# Substitutions in a minibinder against a SAR116 tRNA-binding protein

The target was a tRNA-binding protein, or possibly one domain of it, from a SAR116 cluster bacterium.

Target sequence: MLSSNNEEISINDFSKLNLVLGTILEASKNVKAKKPAYILKIDFGTKVGLKYTSAQITNYPLKELIGRQVVAVCNLPSKKVAGFTSEVLILGAISGKNVHLLRPDIELENGTLIG

Starting design, a 94-residue minibinder: GILARIRRSFRERLKIFLGNPEILDEADARRAAERLADGMERQVESVLREQLAEELGEGERERAYEEMRRAFRADIERFIEEFRRVKAEWLRRQ

Predicted complex (target, then binder):
Amino acid sequence: MLSSNNEEISINDFSKLNLVLGTILEASKNVKAKKPAYILKIDFGTKVGLKYTSAQITNYPLKELIGRQVVAVCNLPSKKVAGFTSEVLILGAISGKNVHLLRPDIELENGTLIG
Amino acid sequence: GILARIRRSFRERLKIFLGNPEILDEADARRAAERLADGMERQVESVLREQLAEELGEGERERAYEEMRRAFRADIERFIEEFRRVKAEWLRRQ
């Protein structure tokens, strides 16, 4: 169903997003979350730094997330999720109940801009 | 140059798997290292094709690619030796 939220945006609107490549260093269960979620520690390079987020990506075993590169928006206001402060929003493709994380098909430097 | 930086980055990234509670045994560590190497090999291929193509001929690029692949494999074996040492030390302290 289409609605007014299909409104066109400008390239300047898109350019406001700080989309950055990072590498997951640590992942663990978010035990306080009502829906299954993981807490992630992500390295976005020297400019953006280390960031934490809670993400509903439990279709991945935790060990497969360690060292995995992800794409995130890094300039949203921090948001409290289940008593945890999420600093970034990682991007994924939604397929049913599963989330499939976005990443380049090659390894790149942390902090690489996404455009 | 750039290939040396990629190899250094690979070695630094392997350290993520040392002491990580979700990387439980040597098989897990090797799988993680091999996944990373696959991605780094694709980066090497991209660099050779896109940044060094005017500097290196096709044969030179093929040799550089294979040299980097061999280097990554050697780095994985050194990493596995280090993983074993870290795991053994942890077990002794239990």

The target site spanned a strand running from T23 to A27, helical residues L62 to E64, the neighbouring I66, G67 and Q69, and an acidic loop from D105 to E109. The binder faced it with its first two helices and the loop between them. All structures and binding effects were computed, with none measured experimentally.

## 1. G39T

G39T left predicted affinity about the same. In binder helix 2, G39 had made a backbone-to-backbone hydrogen bond with target E107. Threonine instead packed against target I106 and E107, while binder R42 lost its contact with I106. The gains and losses may have cancelled, and glycine stayed.

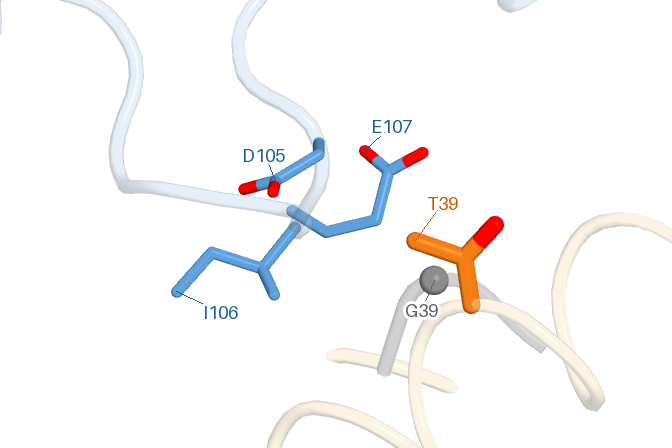
G39T beside target D105, I106 and E107, with the old side chain gray, the new one orange and target residues blue. These views use one predicted model apiece and draw its polar contacts as dashes; the text follows the consensus of the predictions, so the two can differ.

## 2. I16E

The I16E variant was predicted to be a severely impaired binder. I16, in helix 1, had rested against target L25 and G67, whereas the variant could not be placed reliably. Burying a carboxylate against this nonpolar patch was probably costly.

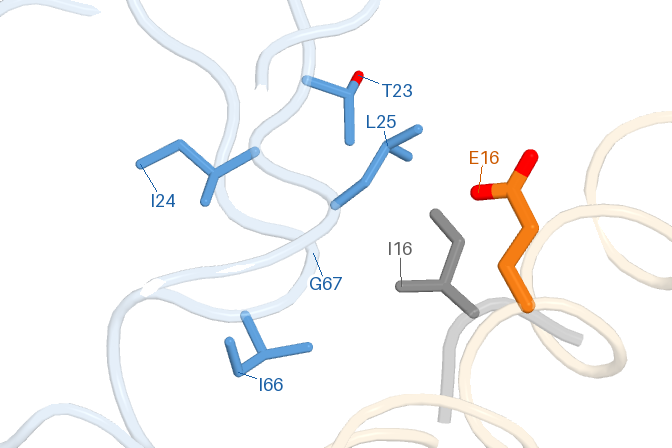
I16E laid onto the earlier design's pose, with target T23, I24, L25, I66 and G67.

## 3. Q43R

Q43R made the binder stickier in the prediction and became the current lead. The helix 2 glutamine had only grazed target I106, E107 and L108. Arginine reached target E109, packing against it and forming a salt bridge, and binder I23 gained contact with target I66. A long, positive side chain plausibly suited the acidic loop.

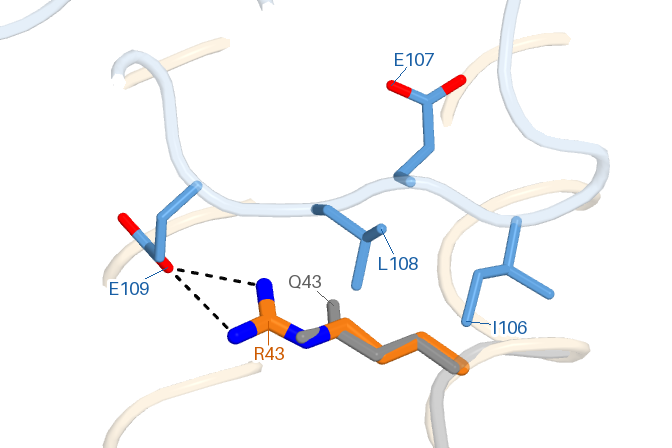
Q43R with target I106, E107, L108 and E109.

## 4. R13M

Against the current lead, R13M roughly tied on predicted binding and was not kept. R13, in helix 1, had hydrogen-bonded to the backbone of target G67, packed on Q69 and formed a salt bridge with E107. Methionine only brushed the target. Binder I16 and E22 also lost some packing, but new contacts from binder I23 and L24 to target L62 and K63 may have compensated.

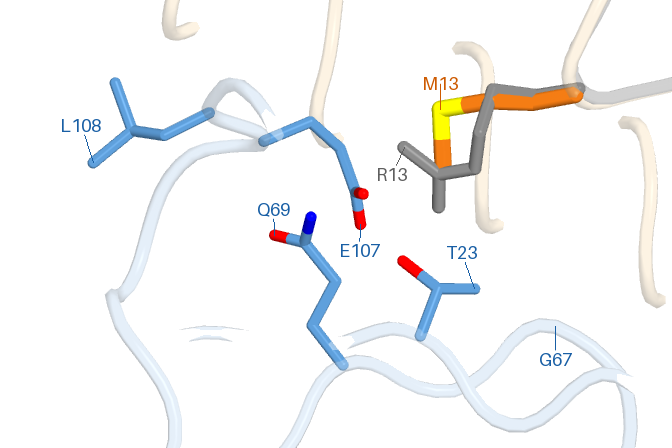
R13M with target T23, G67, Q69, E107 and L108.

## 5. E22P/I23Y

Predicted affinity worsened with E22P/I23Y. In the binder loop, E22 had lain against target L62, K63 and I66, while proline held no lasting contact. Position 23 moved from target K63 and I66 to L62 and I66, and binder L24 picked up K63. A stiffer backbone or the bulky ring could have been responsible, but the two were not tested separately.

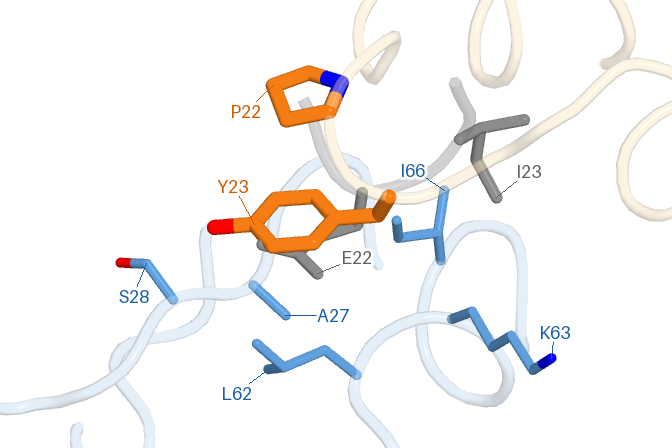
E22P/I23Y with target A27, S28, L62, K63 and I66.

## 6. F17M/R42K

F17M/R42K gave a far poorer predicted binder, with no dependable placement on the target. F17 in helix 1 had packed against target I66 and G67. R42 in helix 2 had hydrogen-bonded to the backbone of target D105 and leaned on I106. The pair removed both an aromatic ring and a guanidinium group, and either loss could have mattered.

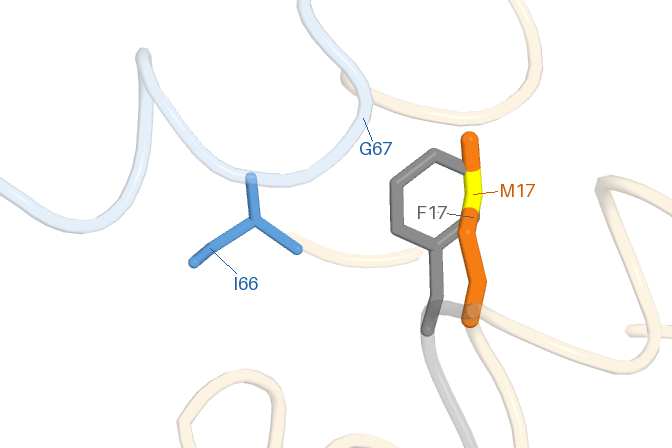
F17M laid onto the earlier design's pose, with target I66 and G67.

## 7. R13Y/R35M

R13Y/R35M made the binder less sticky in the prediction, and its pose changed. Tyrosine gave up arginine's contacts with target G67, Q69 and E107, instead packing on T23, L25 and D43 and hydrogen-bonding to D43 and N110. In binder helix 2, R35 had scarcely met target K63 and E64, while methionine packed on K63 and I66. These new contacts belonged to a less favored arrangement, which could not be traced to either substitution.

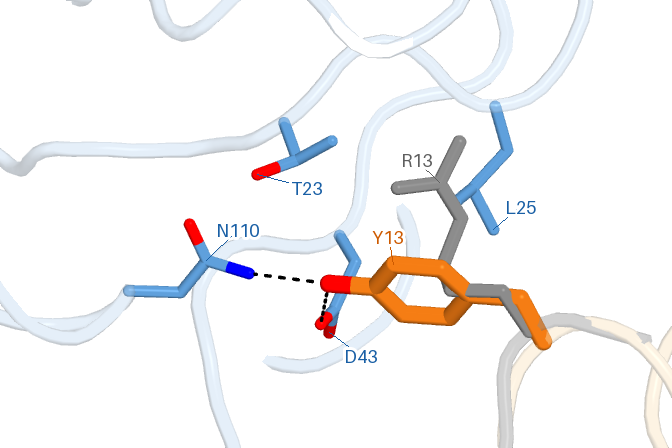
R13Y with target T23, L25, D43 and N110, the old binder laid onto the new pose.

## 8. F17Q

F17Q lost heavily to the current lead on predicted binding. With a polar amide replacing the ring that had covered target I66 and G67, no credible pose emerged. This single substitution suggested that the hydrophobic packing of binder F17 helped anchor the complex.

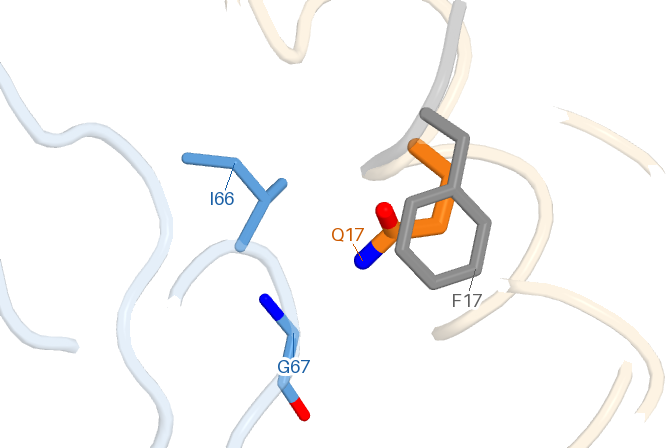
F17Q laid onto the earlier design's pose, with target I66 and G67.

## 9. D28E

D28E improved predicted affinity and was carried forward. Both acids, in binder helix 2, packed against target K63 and formed a salt bridge with it. Nearby, binder I23 gained target L62 and binder L24 gained K63, while binder E22 lost L62. The longer side chain may have let the loop settle better, though the contacts gave no clear explanation.

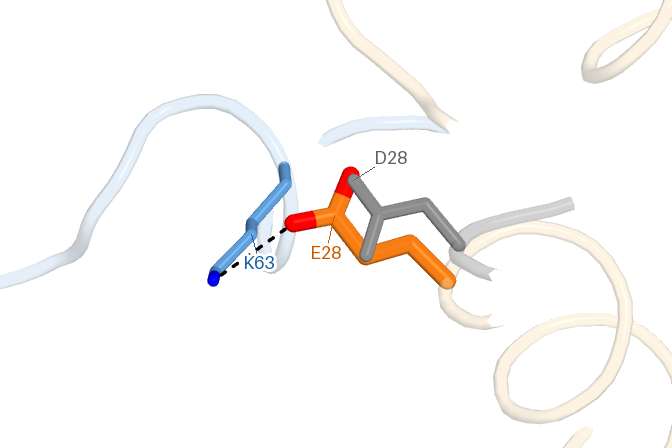
D28E with target K63.

## 10. I16M/R43I

The I16M/R43I variant was a much weaker binder by prediction, and its position on the target was uncertain. It altered the residue that had packed against target L25 and G67 and removed the charge that had paired with target E109. This variant alone could not apportion the damage.

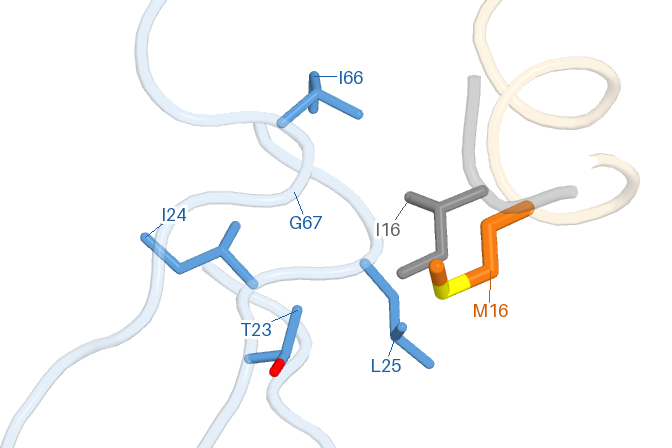
I16M with target T23, I24, L25, I66 and G67.

## 11. S9H

S9H left the modelled binder about as sticky as before and was not retained. The helix 1 serine had only skimmed target E109. Histidine packed against it, but binder R43 lost its own packing there, suggesting that one contact had simply replaced another.

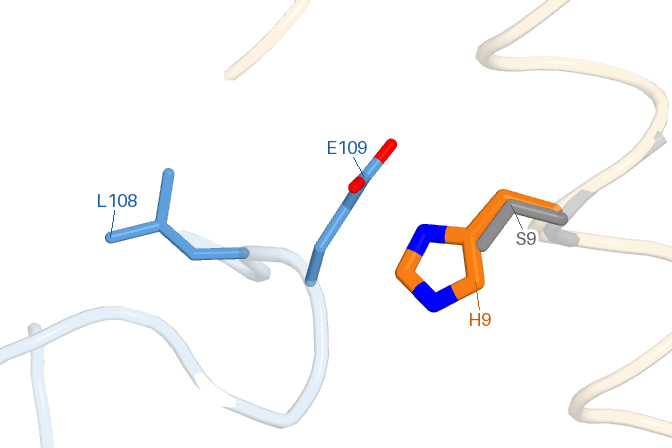
S9H with target L108 and E109.

## 12. I23V/E28W

I23V/E28W beat the current lead on predicted binding and replaced it. The smaller valine kept target L62 and K63 but released I66, which binder L24 took up. Tryptophan exchanged the salt bridge to target K63 for a hydrogen bond to its backbone, and packed against K63 and E64. Binder R31 also no longer sat near the like charge of K63. An indole can cover the aliphatic stems of charged residues, which may have helped, but neither substitution was isolated.

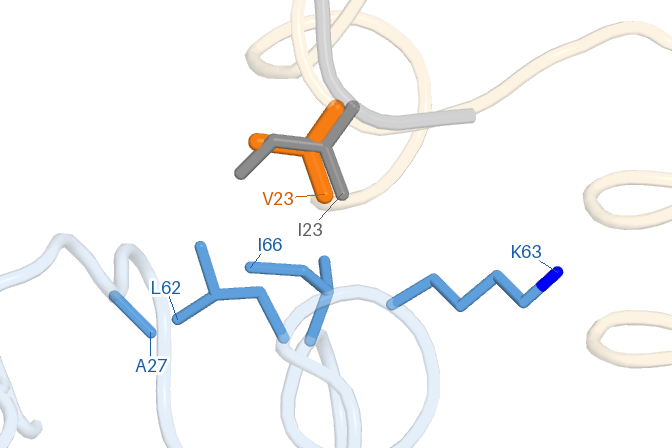
I23V with target A27, L62, K63 and I66.

## 13. I16M

Predicted affinity fell sharply with I16M alone. Methionine kept isoleucine's contacts with target L25 and G67 and added T23 and I66. Binder F17 gained target G67, while binder R13 lost T23. These contacts did not explain so large a drop. Together with I16E, the result suggested that the site favored isoleucine's compact, branched shape as well as its hydrophobicity.

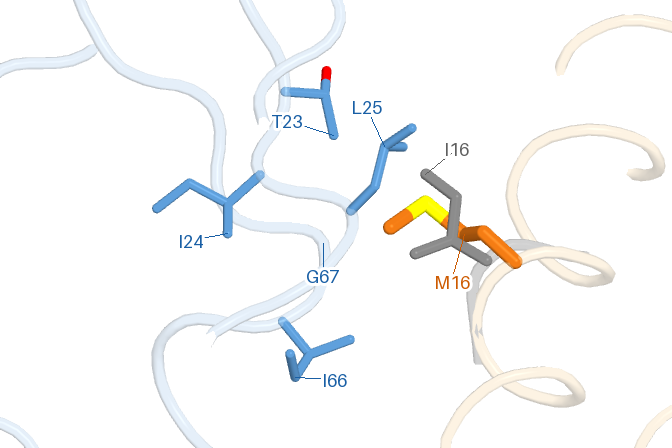
I16M with target T23, I24, L25, I66 and G67.

## 14. E81R

E81R gave an essentially equivalent predicted binder and was set aside. Neither side chain at this helix 3 position held contact with the target, which probably explained why reversing the charge mattered so little.

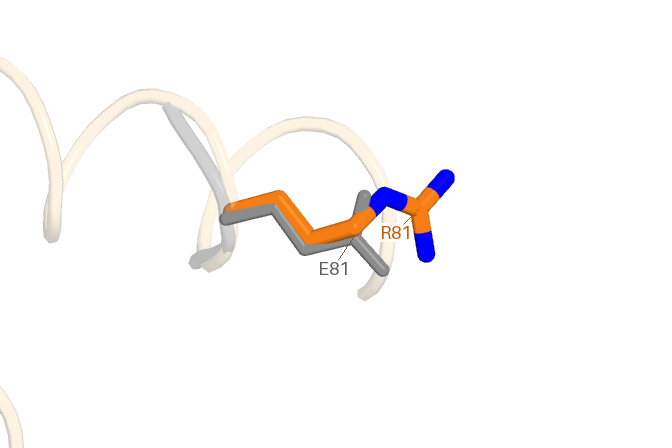
E81R, with no target residue close enough to be drawn.

## 15. F17L/R43Q

F17L/R43Q made the binder far less sticky in the prediction. Leucine still touched target I66, as phenylalanine had. Glutamine lost arginine's packing on target L108 and E109 and its salt bridge, only grazing E107. Binder I16 lost target G67, while binder V23 gained I66. Undoing the favorable Q43R probably contributed, but the cost of the smaller residue at 17 could not be separated.

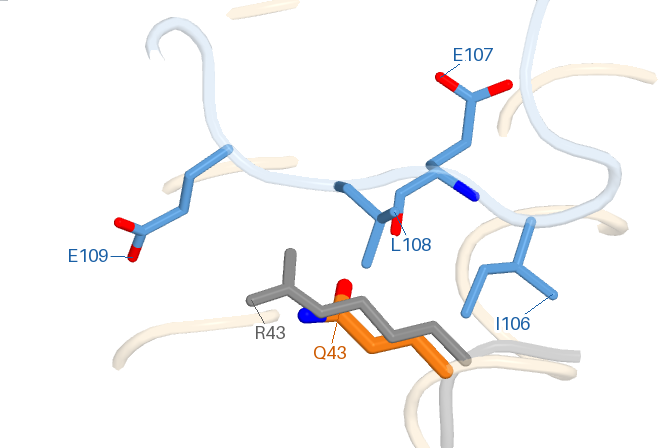
R43Q with target I106, E107, L108 and E109.

## 16. F17W/L36H

F17W/L36H fell far behind the current lead on predicted binding. Tryptophan still packed on target I66 and added a hydrogen bond to its backbone. In helix 2, histidine largely lost leucine's packing on target E107. Binder R13 shifted its packing from target T23 and Q69 to G67, and binder W28 lost its hydrogen bond to target K63, although binder D25 gained a salt bridge there. The larger ring, the more polar histidine or both may have disturbed the fit.

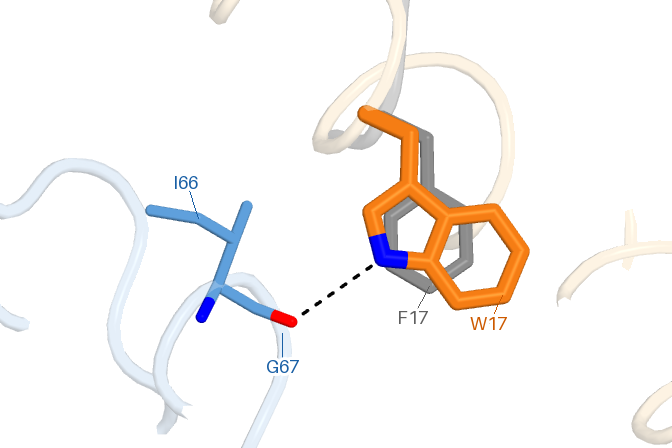
F17W with target I66 and G67.

## What the predictions favored

The best design was variant 12, carrying I23V/D28W/Q43R relative to the start. It was predicted to bind far better than the starting design, with a confidently modelled interface.

Final sequence: GILARIRRSFRERLKIFLGNPEVLDEAWARRAAERLADGMERRVESVLREQLAEELGEGERERAYEEMRRAFRADIERFIEEFRRVKAEWLRRQ

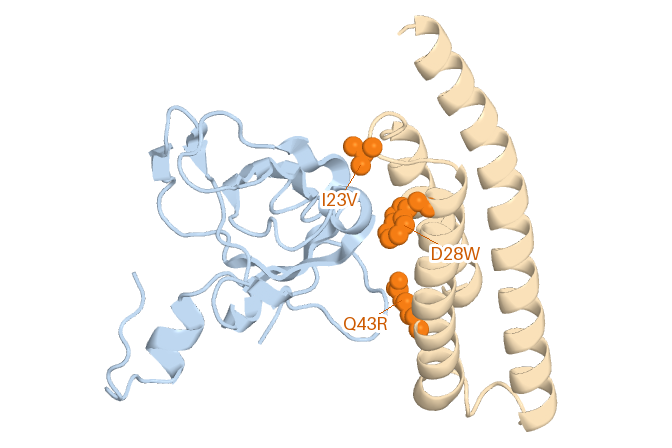
The final complex, with the target pale blue, the binder pale orange and side chains that differ from the start as orange spheres.

The predictions favored a closely fitted hydrophobic centre, with binder I16 against target L25 and G67 and binder F17 against target I66. Glutamate and methionine at 16 and glutamine at 17 were each very costly alone. Other replacements for F17 also fared badly, though only in pairs.

Along the acidic loop, the predictions favored arginine at binder 43, reaching target E109. Binder L36 and M40 packed on target E107, G39 bonded to its backbone, and R42 bonded to that of target D105, although the need for each was not established. Binder R13 was replaceable by methionine, and substitutions at 9, 39 and 81 brought no clear gain.

Around target L62 to I66, the favored combination was aliphatic V23 and L24 with aromatic W28 on the binder, while E22P/I23Y was disfavored. Above all, the predictions argued against disturbing binder I16 and F17, even when a replacement appeared to add contacts.